Researcher: The target is a protein from Nitrososphaerota with a ferredoxin-like fold of the kind found in large ribosomal subunit protein uL30. The binder is a 66-residue minibinder.

Target sequence: MDKAPPIIVIRVRGPSGMDSETEYTLRLLNLKRANHAAILPLNPSVRGAIRKVDPYVTWGEATPEILVKLFRRADLQPGVKVEEELARLGVASYEELAEKICKGDLDVGVLRRIFKPAFRLHPPRGGFKGSIKRPVSQKGVLGYAGERIGRLIEAMC

Starting binder: MSRRRRRLSRAERERERRFEEAAEIWNEAVYAGEIPDDLFEELARGEFDLDDLIRRLRRALEEIRQ

Predicted complex (target, then binder):
């Protein structure tokens, strides 16, 4: 069964000058503060939402390695016993969970049963590699970052 | 940091709670499938009939899961 692939969306700018529609959309995505990240399925609805917040986020496709880094620092849902939830999903580890999410064998949505929706990250060590006010195409970080998202996550964990 | 309003009225607090409820349902639904664009657009624009939006979001989520 094909599932929408996982992406990671990181909010890189604060609220200064933000219009209300952008602010509401960031809240819908659980991106309420700078340096928060969300793991989302890349489907048309999510893509539409990302378009509205494009000047405030950087995003790219998840890999199993990146997901595991996020899982290890994640806030858990109240009362969750991780080992029990993993067993219910037919996996033995965060590594196996991440692999199945990226392959489309498990819905990205199962993560909501284990982890809180916002992944709180530190500001990147060494800073952003580009302006936080410009898109990637103009020597910034905004918008689709492709595989650069992995290095950014490593610097923020 | 956006510190816009220090003290919200009772009505404003209730509206925030209802928006958070709608946002949760929208978020759950996008993990499950596709949602009608009009529901997203109403939420994003801050359309104010949140009770109606919540009902429509729950119906959309039910339909995705059938």
């Amino acid at each position: 069964m094909d599932k929408a692939p996982p992406i990671i969306v990181i909010r890189v700018r604060g609220p200064s000058g933000m219009d209300s529609e952008t602010e509401y959309t960031l809240r819908l995505l659980n991106l309420k503060r700078a340096n928060h990240a969300a793991i989302l399925p890349l489907n048309p609805s999510v893509r539409g939402a990302i378009r509205k917040v494009d000047p405030y986020v950087t995003w790219g496709e998840a890999t199993p390695e990146i997901l595991v880094k996020l899982f290890r620092r994640a806030d858990l849902q109240p009362g969750v016993k991780v080992e029990e939830e993993l067993a219910r999903l037919g996996v033995a580890s965060y590594e196996e969970l991440a692999e199945k999410i990226c392959k489309g064998d498990l819905d990205v949505g199962v993560l909501r049963r284990i982890f809180k929706p916002a992944f709180r990250l530190h500001p990147p060590r060494g800073g952003f590699k580009g302006s936080i006010k410009r898109p990637v195409s103009q020597k910034g970080v905004l918008g689709y970052a492709g595989e650069r998202i992995g290095r950014l996550i490593e610097a923020m964990c | 940091m956006s510190r816009r309003r220090r003290r919200l009225s009772r009505a404003e607090r209730e509206r925030e709670r209802r928006f958070e409820e709608a946002a949760e349902i929208w978020n759950e639904a996008v993990y499950a499938g596709e949602i009608p664009d009009d529901l997203f657009e109403e939420l994003a624009r801050g359309e104010f009939d949140l009770d109606d939006l919540i009902r429509r979001l729950r119906r959309a989520l039910e339909e995705i899961r059938q």

Where does it sit?

Modeller: On a mostly helical site, taking in the target's S20 to L29, P44 to K52 and V108 to R112, plus nearby loops and the strand from I39 to P41. All structures and binding effects here are computed, and none is measured in a laboratory.

Researcher: The binder's A44, in helix 2, lies against the target's E21 and K52. Does A44V give the target a stronger partner than the starting design?

Modeller: No, the prediction is an equivalent one. Valine rests on the target's Y24 and T25 instead, apparently an even trade. The starting design stays.

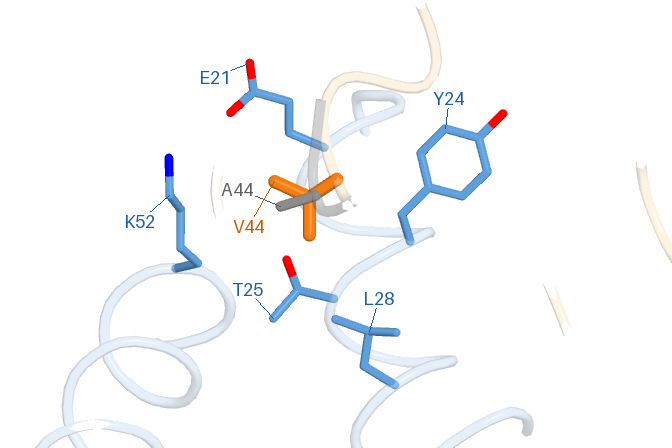
A44V near the target's E21, Y24, T25 and K52, with the old side chain gray, the new one orange and target residues blue. In every panel, a dashed line is a polar contact in that particular model; the text counts only contacts that most of the models share.

Researcher: The binder's loop residue I35 hydrogen-bonds through its backbone to the target's S45. How does I35V change binding?

Modeller: It boosts predicted binding. The smaller valine keeps the same backbone bond, so the contacts don't explain the gain. This becomes the best design so far.

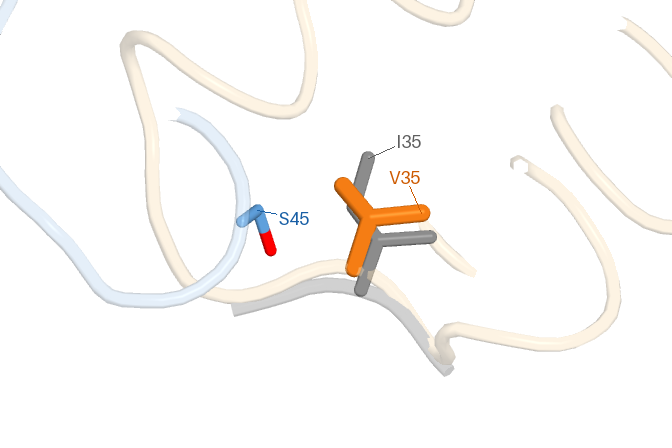
I35V beside the target's S45.

Researcher: In binder helix 1, V30 touches the target's V46 and makes a backbone hydrogen bond to N43. In helix 2, L43 leans on the target's L28, and A44 on E21. What's the verdict on V30I, L43A and A44V together?

Modeller: Unfavourable, with much weaker predicted binding, so they are dropped. I30 keeps valine's contacts and V44 moves to T25, but A43 only grazes Y24 and L28. The binder's W26, N27 and F40 also lose the target's A49, R112 and T25, respectively. The interface seems to loosen, though no single mutation can be blamed.

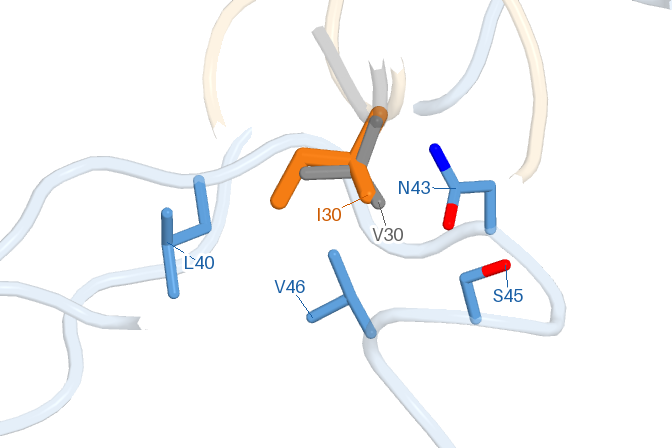
V30I among the target's L40, N43, S45 and V46.

Researcher: The binder's R45, in helix 2, just brushes the target's E21 and Y24. How would R45S change engagement?

Modeller: It weakens modelled engagement and isn't kept. Serine brushes the same residues, while the binder's A44 loses contact with E21. Removing a positive charge near that glutamate may matter in this design, but the evidence is thin.

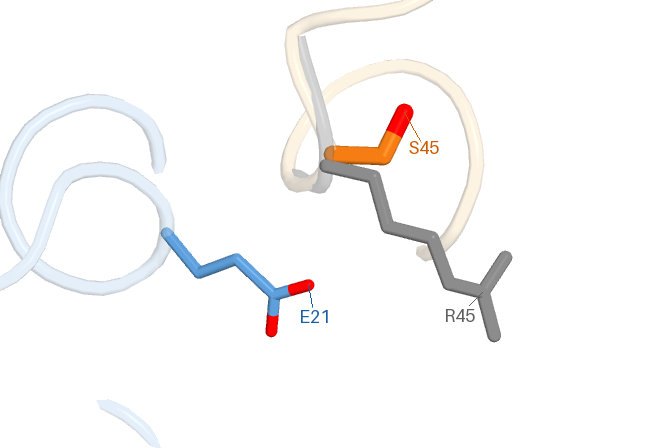
R45S near the target's E21.

Researcher: Would L43A alone, shortening the binder leucine that rests on the target's L28, be preferred over the best design so far?

Modeller: No, the reference is predicted to bind far better, and it stays. The variant can't be placed reliably on the target, so its contacts are unknown. Plausibly this design depends on the nonpolar cover that leucine gives L28.

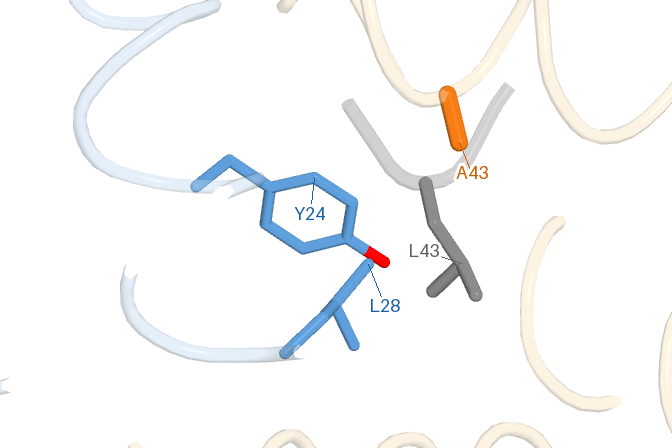
L43A with the target's Y24 and L28.

Researcher: In binder helix 1, F19 lies against the target's Y24 and R27, and E20 forms salt bridges with R27 and K32. L43 meets L28. Do F19I, E20L and L43K make a stronger partner?

Modeller: No, a far weaker one in the prediction, and none is kept. Again there is no trustworthy bound structure. Losing a ring, removing a complementary charge and putting lysine against a leucine could each contribute.

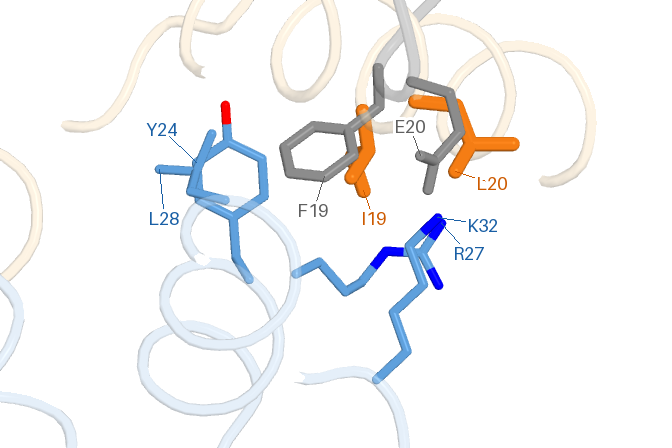
F19I and E20L by the target's Y24, R27, L28 and K32.

Researcher: How does F19I by itself change binding, given the binder ring's contact with the target's Y24 and R27?

Modeller: It erodes predicted binding severely and is discarded. Isoleucine reaches Y24 but not R27, and the binder's W26 loses the target's A49. A flat phenyl ring probably spans the tyrosine and arginine in a way a shorter, branched side chain cannot.

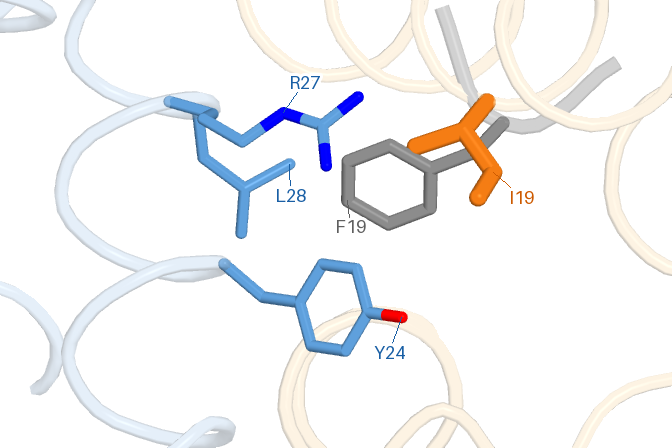
F19I facing the target's Y24, R27 and L28.

Researcher: The binder's A32 in helix 1 and I64 in helix 3 have no lasting contact with the target, while A44 touches its E21. What's the verdict on A32I, A44V and I64L?

Modeller: Favourable: predicted binding improves, and all three carry forward in the best design so far. V44 settles on the target's Y24 and T25, and the binder's R45 now lies against E21 in a salt bridge. I32 and L64 stay off the interface. Helix 2 may be better seated, but A44V alone was neutral in the starting design, so the credit belongs to the combination.

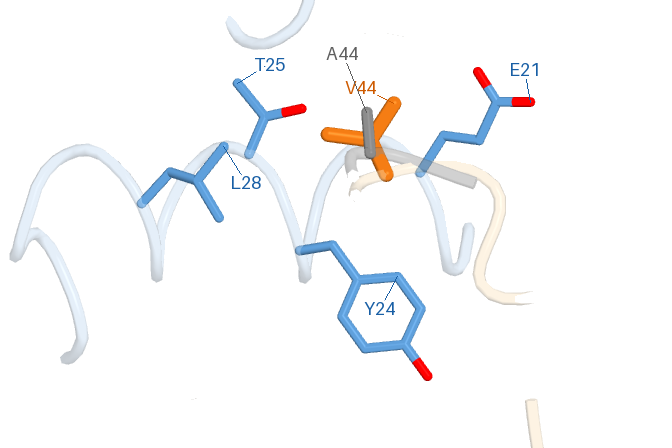
A44V with the target's E21, Y24, T25 and L28.

Researcher: The binder's R5 is in a loop clear of the target, V30 meets the target's N43 and V46, and L43 meets L28. How would R5G, V30I and L43A change engagement?

Modeller: They weaken it greatly in the model and are set aside. G5 stays clear, I30 retains valine's contacts, and A43 scarcely reaches Y24 and L28. Reduced cover of L28 is a possible cause, though this variant doesn't isolate it.

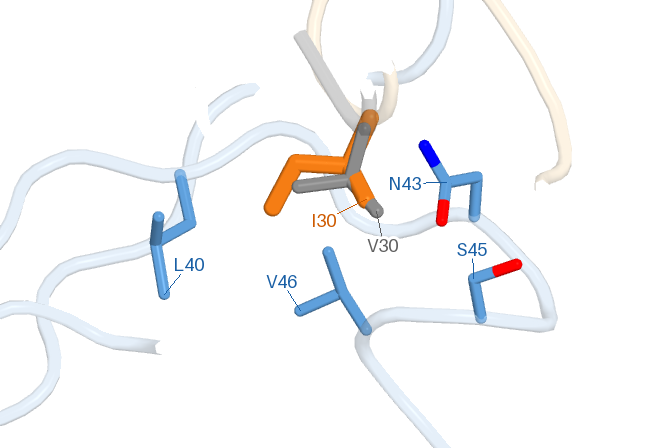
V30I next to the target's L40, N43, S45 and V46.

Researcher: Take R5G and L43A with D38E, in binder helix 2. Of the original residues, only L43 touches the target, at L28. Would this variant be preferred?

Modeller: No, neither it nor the best design so far is predicted to bind better, so nothing changes. G5 and E38 make no regular contact, and A43 again only skims Y24 and L28. The contacts don't explain why alanine is tolerated here. Losing L43 is evidently risky, but its cost depends on the rest of the sequence.

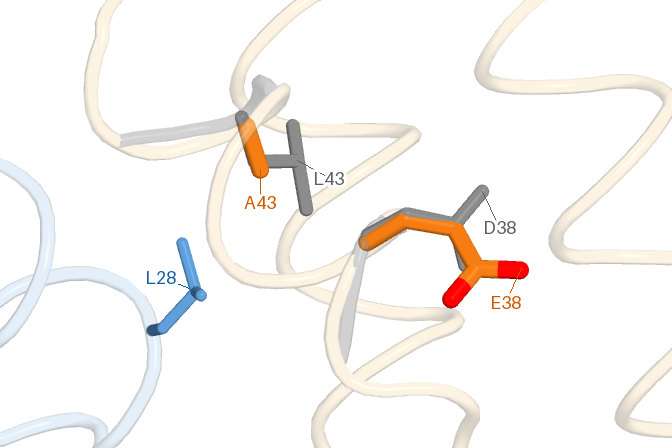
L43A and D38E, with the target's L28.

Researcher: In binder helix 1, E16 forms a salt bridge with the target's R27, F19 touches Y24, R27 and L28, and E28 grazes R112. Do E16Q, F19Y and E28A give a stronger partner?

Modeller: No, a weaker one is predicted, and they aren't retained. Neutral Q16 hardly reaches R27, Y19 holds only Y24, and A28 is out of contact, although the binder's V44 picks up E21. A poorer grip on R27 is the likely problem, but the individual effects can't be separated.

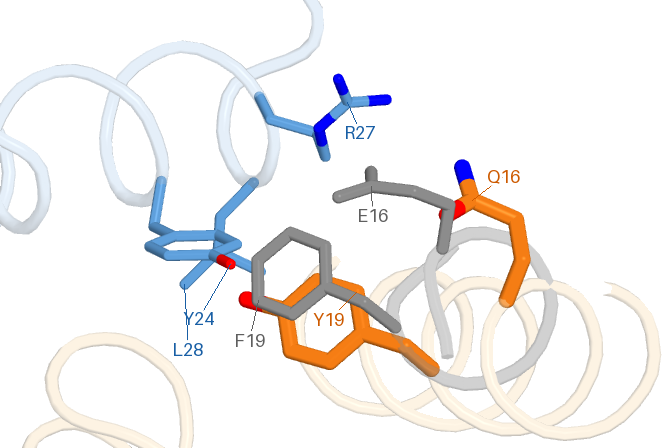
F19Y and E16Q near the target's Y24, R27 and L28.

Researcher: The binder's S2 is in a loop off the interface. In helix 1, W26 covers the target's L28, L29 and A49, and N27 hydrogen-bonds to R112 and the backbone of L28. How do S2A, W26Y and N27Q change binding?

Modeller: They erode computed binding and are left behind. A2 makes no contact, and Y26 keeps only L28. Q27 touches L28 and bonds to N30 and the backbones of R27 and L28, but gives up R112. The binder's A23 also loses L28. The new hydrogen bonds seemingly don't repay the lost contacts.

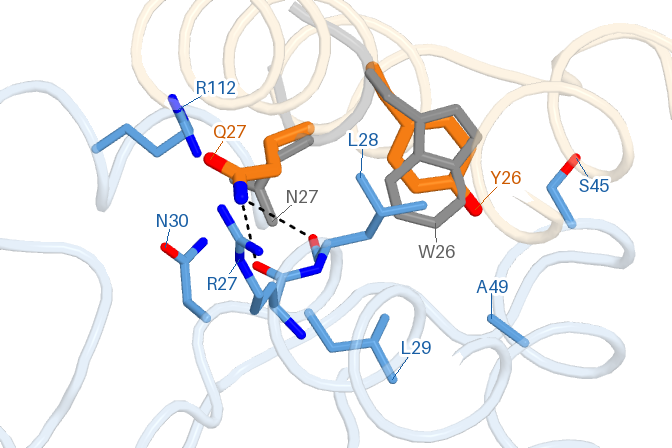
N27Q and W26Y among the target's R27, L28, L29, N30, A49 and R112.

Researcher: What's the verdict on V30I alone, where the binder's valine touches the target's V46 and its backbone bonds to N43?

Modeller: Neutral. Predicted binding is about unchanged, and valine stays. Isoleucine makes the same contacts, so there seems to be room for the extra carbon but no reward. V30I by itself therefore doesn't account for the earlier losses in combination.

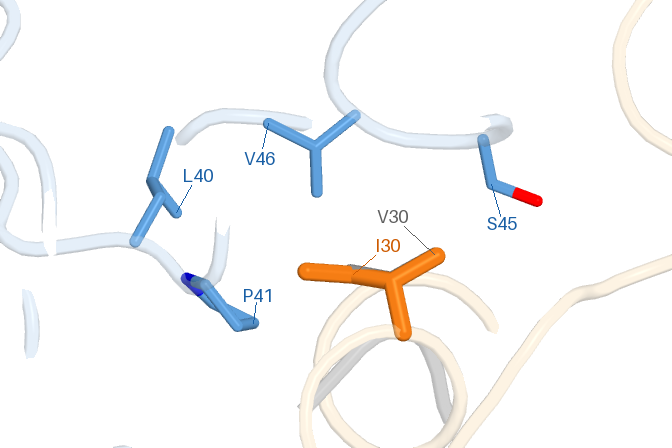
V30I beside the target's L40, P41, S45 and V46.

Researcher: The binder's Y31, in helix 1, hydrogen-bonds to the backbone of the target's I39 and nestles among L40, P41, V108, G109 and R112. How would Y31W change engagement?

Modeller: It sharply weakens predicted engagement, so tyrosine remains. Tryptophan keeps V108, G109 and R112 and adds L111, while the binder's V44 gains E21. But the I39 bond and the contacts with L40 and P41 disappear. The pocket probably suits tyrosine's narrower ring and the hydroxyl at its tip.

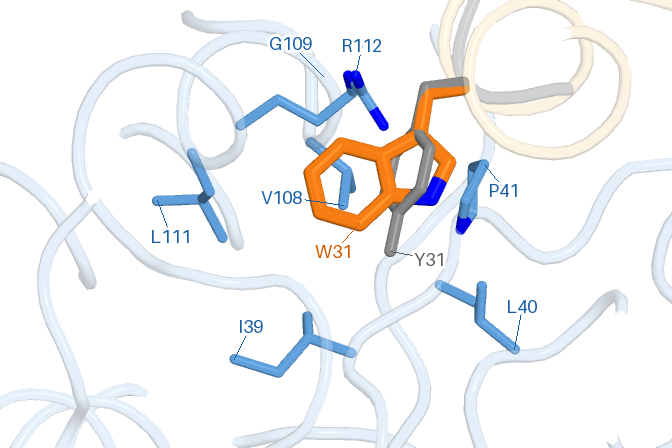
Y31W amid the target's I39, L40, P41, V108, G109, L111 and R112.

Researcher: The binder's R45 now has a salt bridge with the target's E21. Would R45S be preferred in this background?

Modeller: No, neither version is predicted to bind better, and arginine stays. Serine loses touch with the target, so the bridge appears dispensable here. The same mutation hurt the earlier design, which had no such bridge, and the contacts don't resolve that difference.

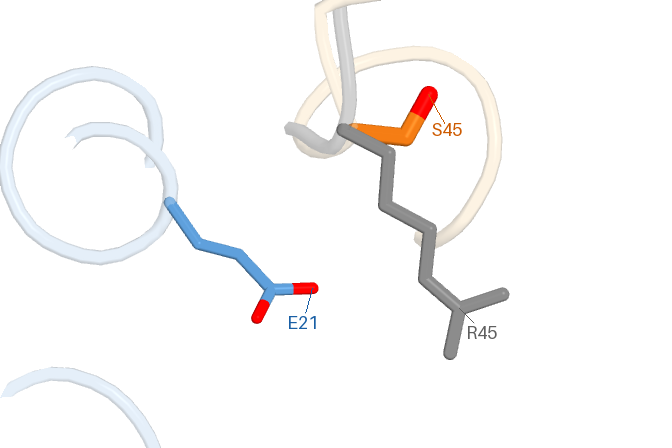
R45S and the target's E21.

Researcher: The binder's D52, in helix 3, has no persistent target contact. Does D52G give a stronger partner?

Modeller: No, an equivalent one by prediction, and it isn't adopted. Glycine tends to destabilize helices, but it too is off the interface, which may be why no effect shows.

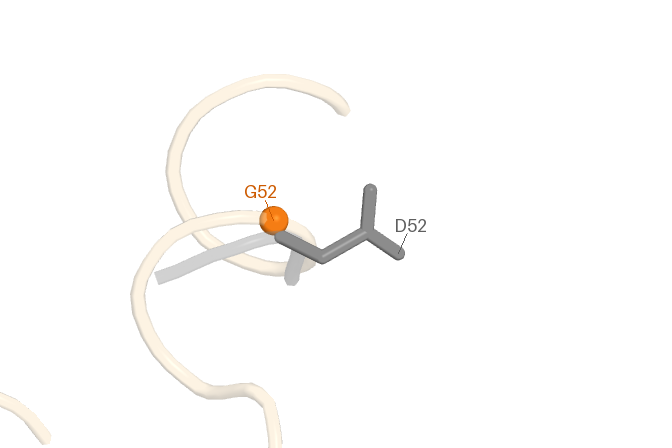
D52G, with no target residue near enough to draw.

Researcher: The binder's E24, in helix 1, forms a salt bridge with the target's R112. How does E24W change binding?

Modeller: It leaves predicted binding much as is, so glutamate is retained. Tryptophan only brushes R112, but the binder's E28, one helical turn along, takes over the bridge. That may offset the loss.

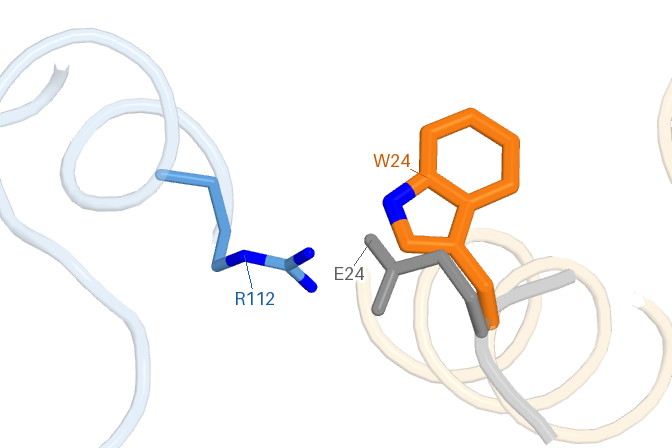
E24W beside the target's R112.

Researcher: The binder's W26 covers the target's L28, L29 and A49. In helix 2, E41 pairs with K52 but sits near the like-charged E21, which R45 pairs with. What's the verdict on W26F, E41D and R45I?

Modeller: Unfavourable, with far weaker predicted binding, and they are rejected. F26 reaches only L28, the shorter D41 hardly meets K52, and I45 just skims Y24. As with tyrosine, a smaller ring at 26 leaves L29 and A49 behind. That may contribute alongside the lost salt bridges, but neither ring was tried alone.

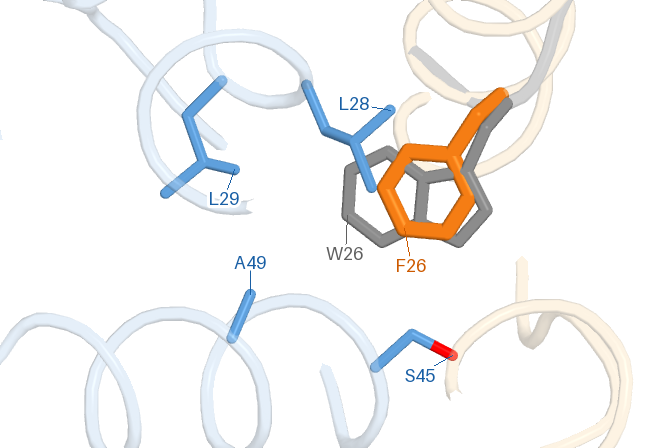
W26F near the target's L28, L29, S45 and A49.

Researcher: The binder's loop residue R4 has no stable contact with the target. How would R4Q change engagement?

Modeller: It leaves modelled engagement about the same and isn't carried forward. Glutamine also stays clear, so this charge probably matters little to the interface.

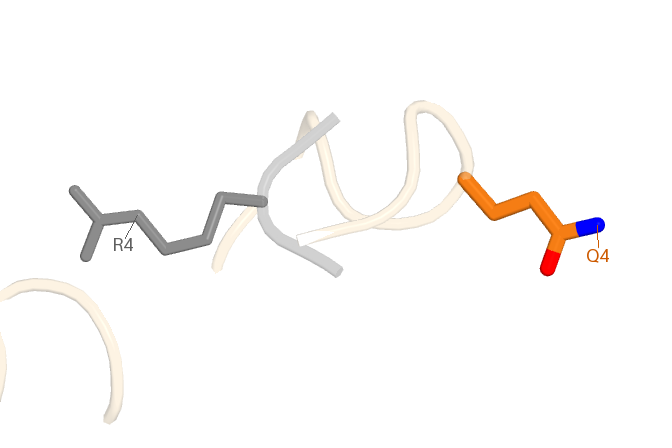
R4Q, with the old binder overlaid on the new pose and no target residue close enough to draw.

Researcher: Which design is best overall?

Modeller: The one carrying A32I, I35V, A44V and I64L. It is predicted to bind better than the start, with a confidently modelled interface.

Final binder: MSRRRRRLSRAERERERRFEEAAEIWNEAVYIGEVPDDLFEELVRGEFDLDDLIRRLRRALEELRQ

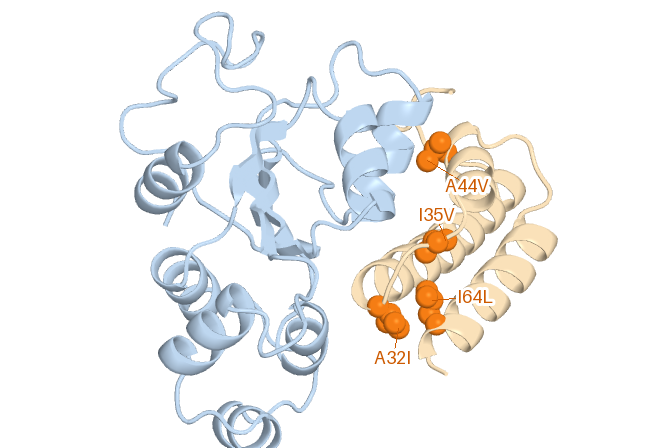
The final complex, with the target pale blue, the binder pale orange and side chains that differ from the start as orange spheres.

Researcher: What does this target want from a binder?

Modeller: The predictions favor a nonpolar surface around the target's L28, made by the binder's F19, A23, W26, F40 and L43, and a tyrosine at 31 that reaches the backbone of the target's I39. Single mutations support F19, Y31 and L43 most directly, although one combination tolerates alanine at 43. Support for tryptophan at 26 comes from combined mutations.

Around that core, the modelled interface has binder glutamates at 16 and 20 facing the target's R27, another at 41 facing K52, and one at 24 or 28 facing R112, which N27 also hydrogen-bonds. These weren't individually shown to be necessary, and the value of the binder's R45 depends on context. The predictions favor valine over isoleucine at binder position 35, accept either at 30, and favor V44 together with I32 and L64.

They argue against isoleucine at 19, tryptophan at 31, smaller rings at 26 and shortening L43. Single changes away from the interface, at 4 and 52, offer no predicted gain.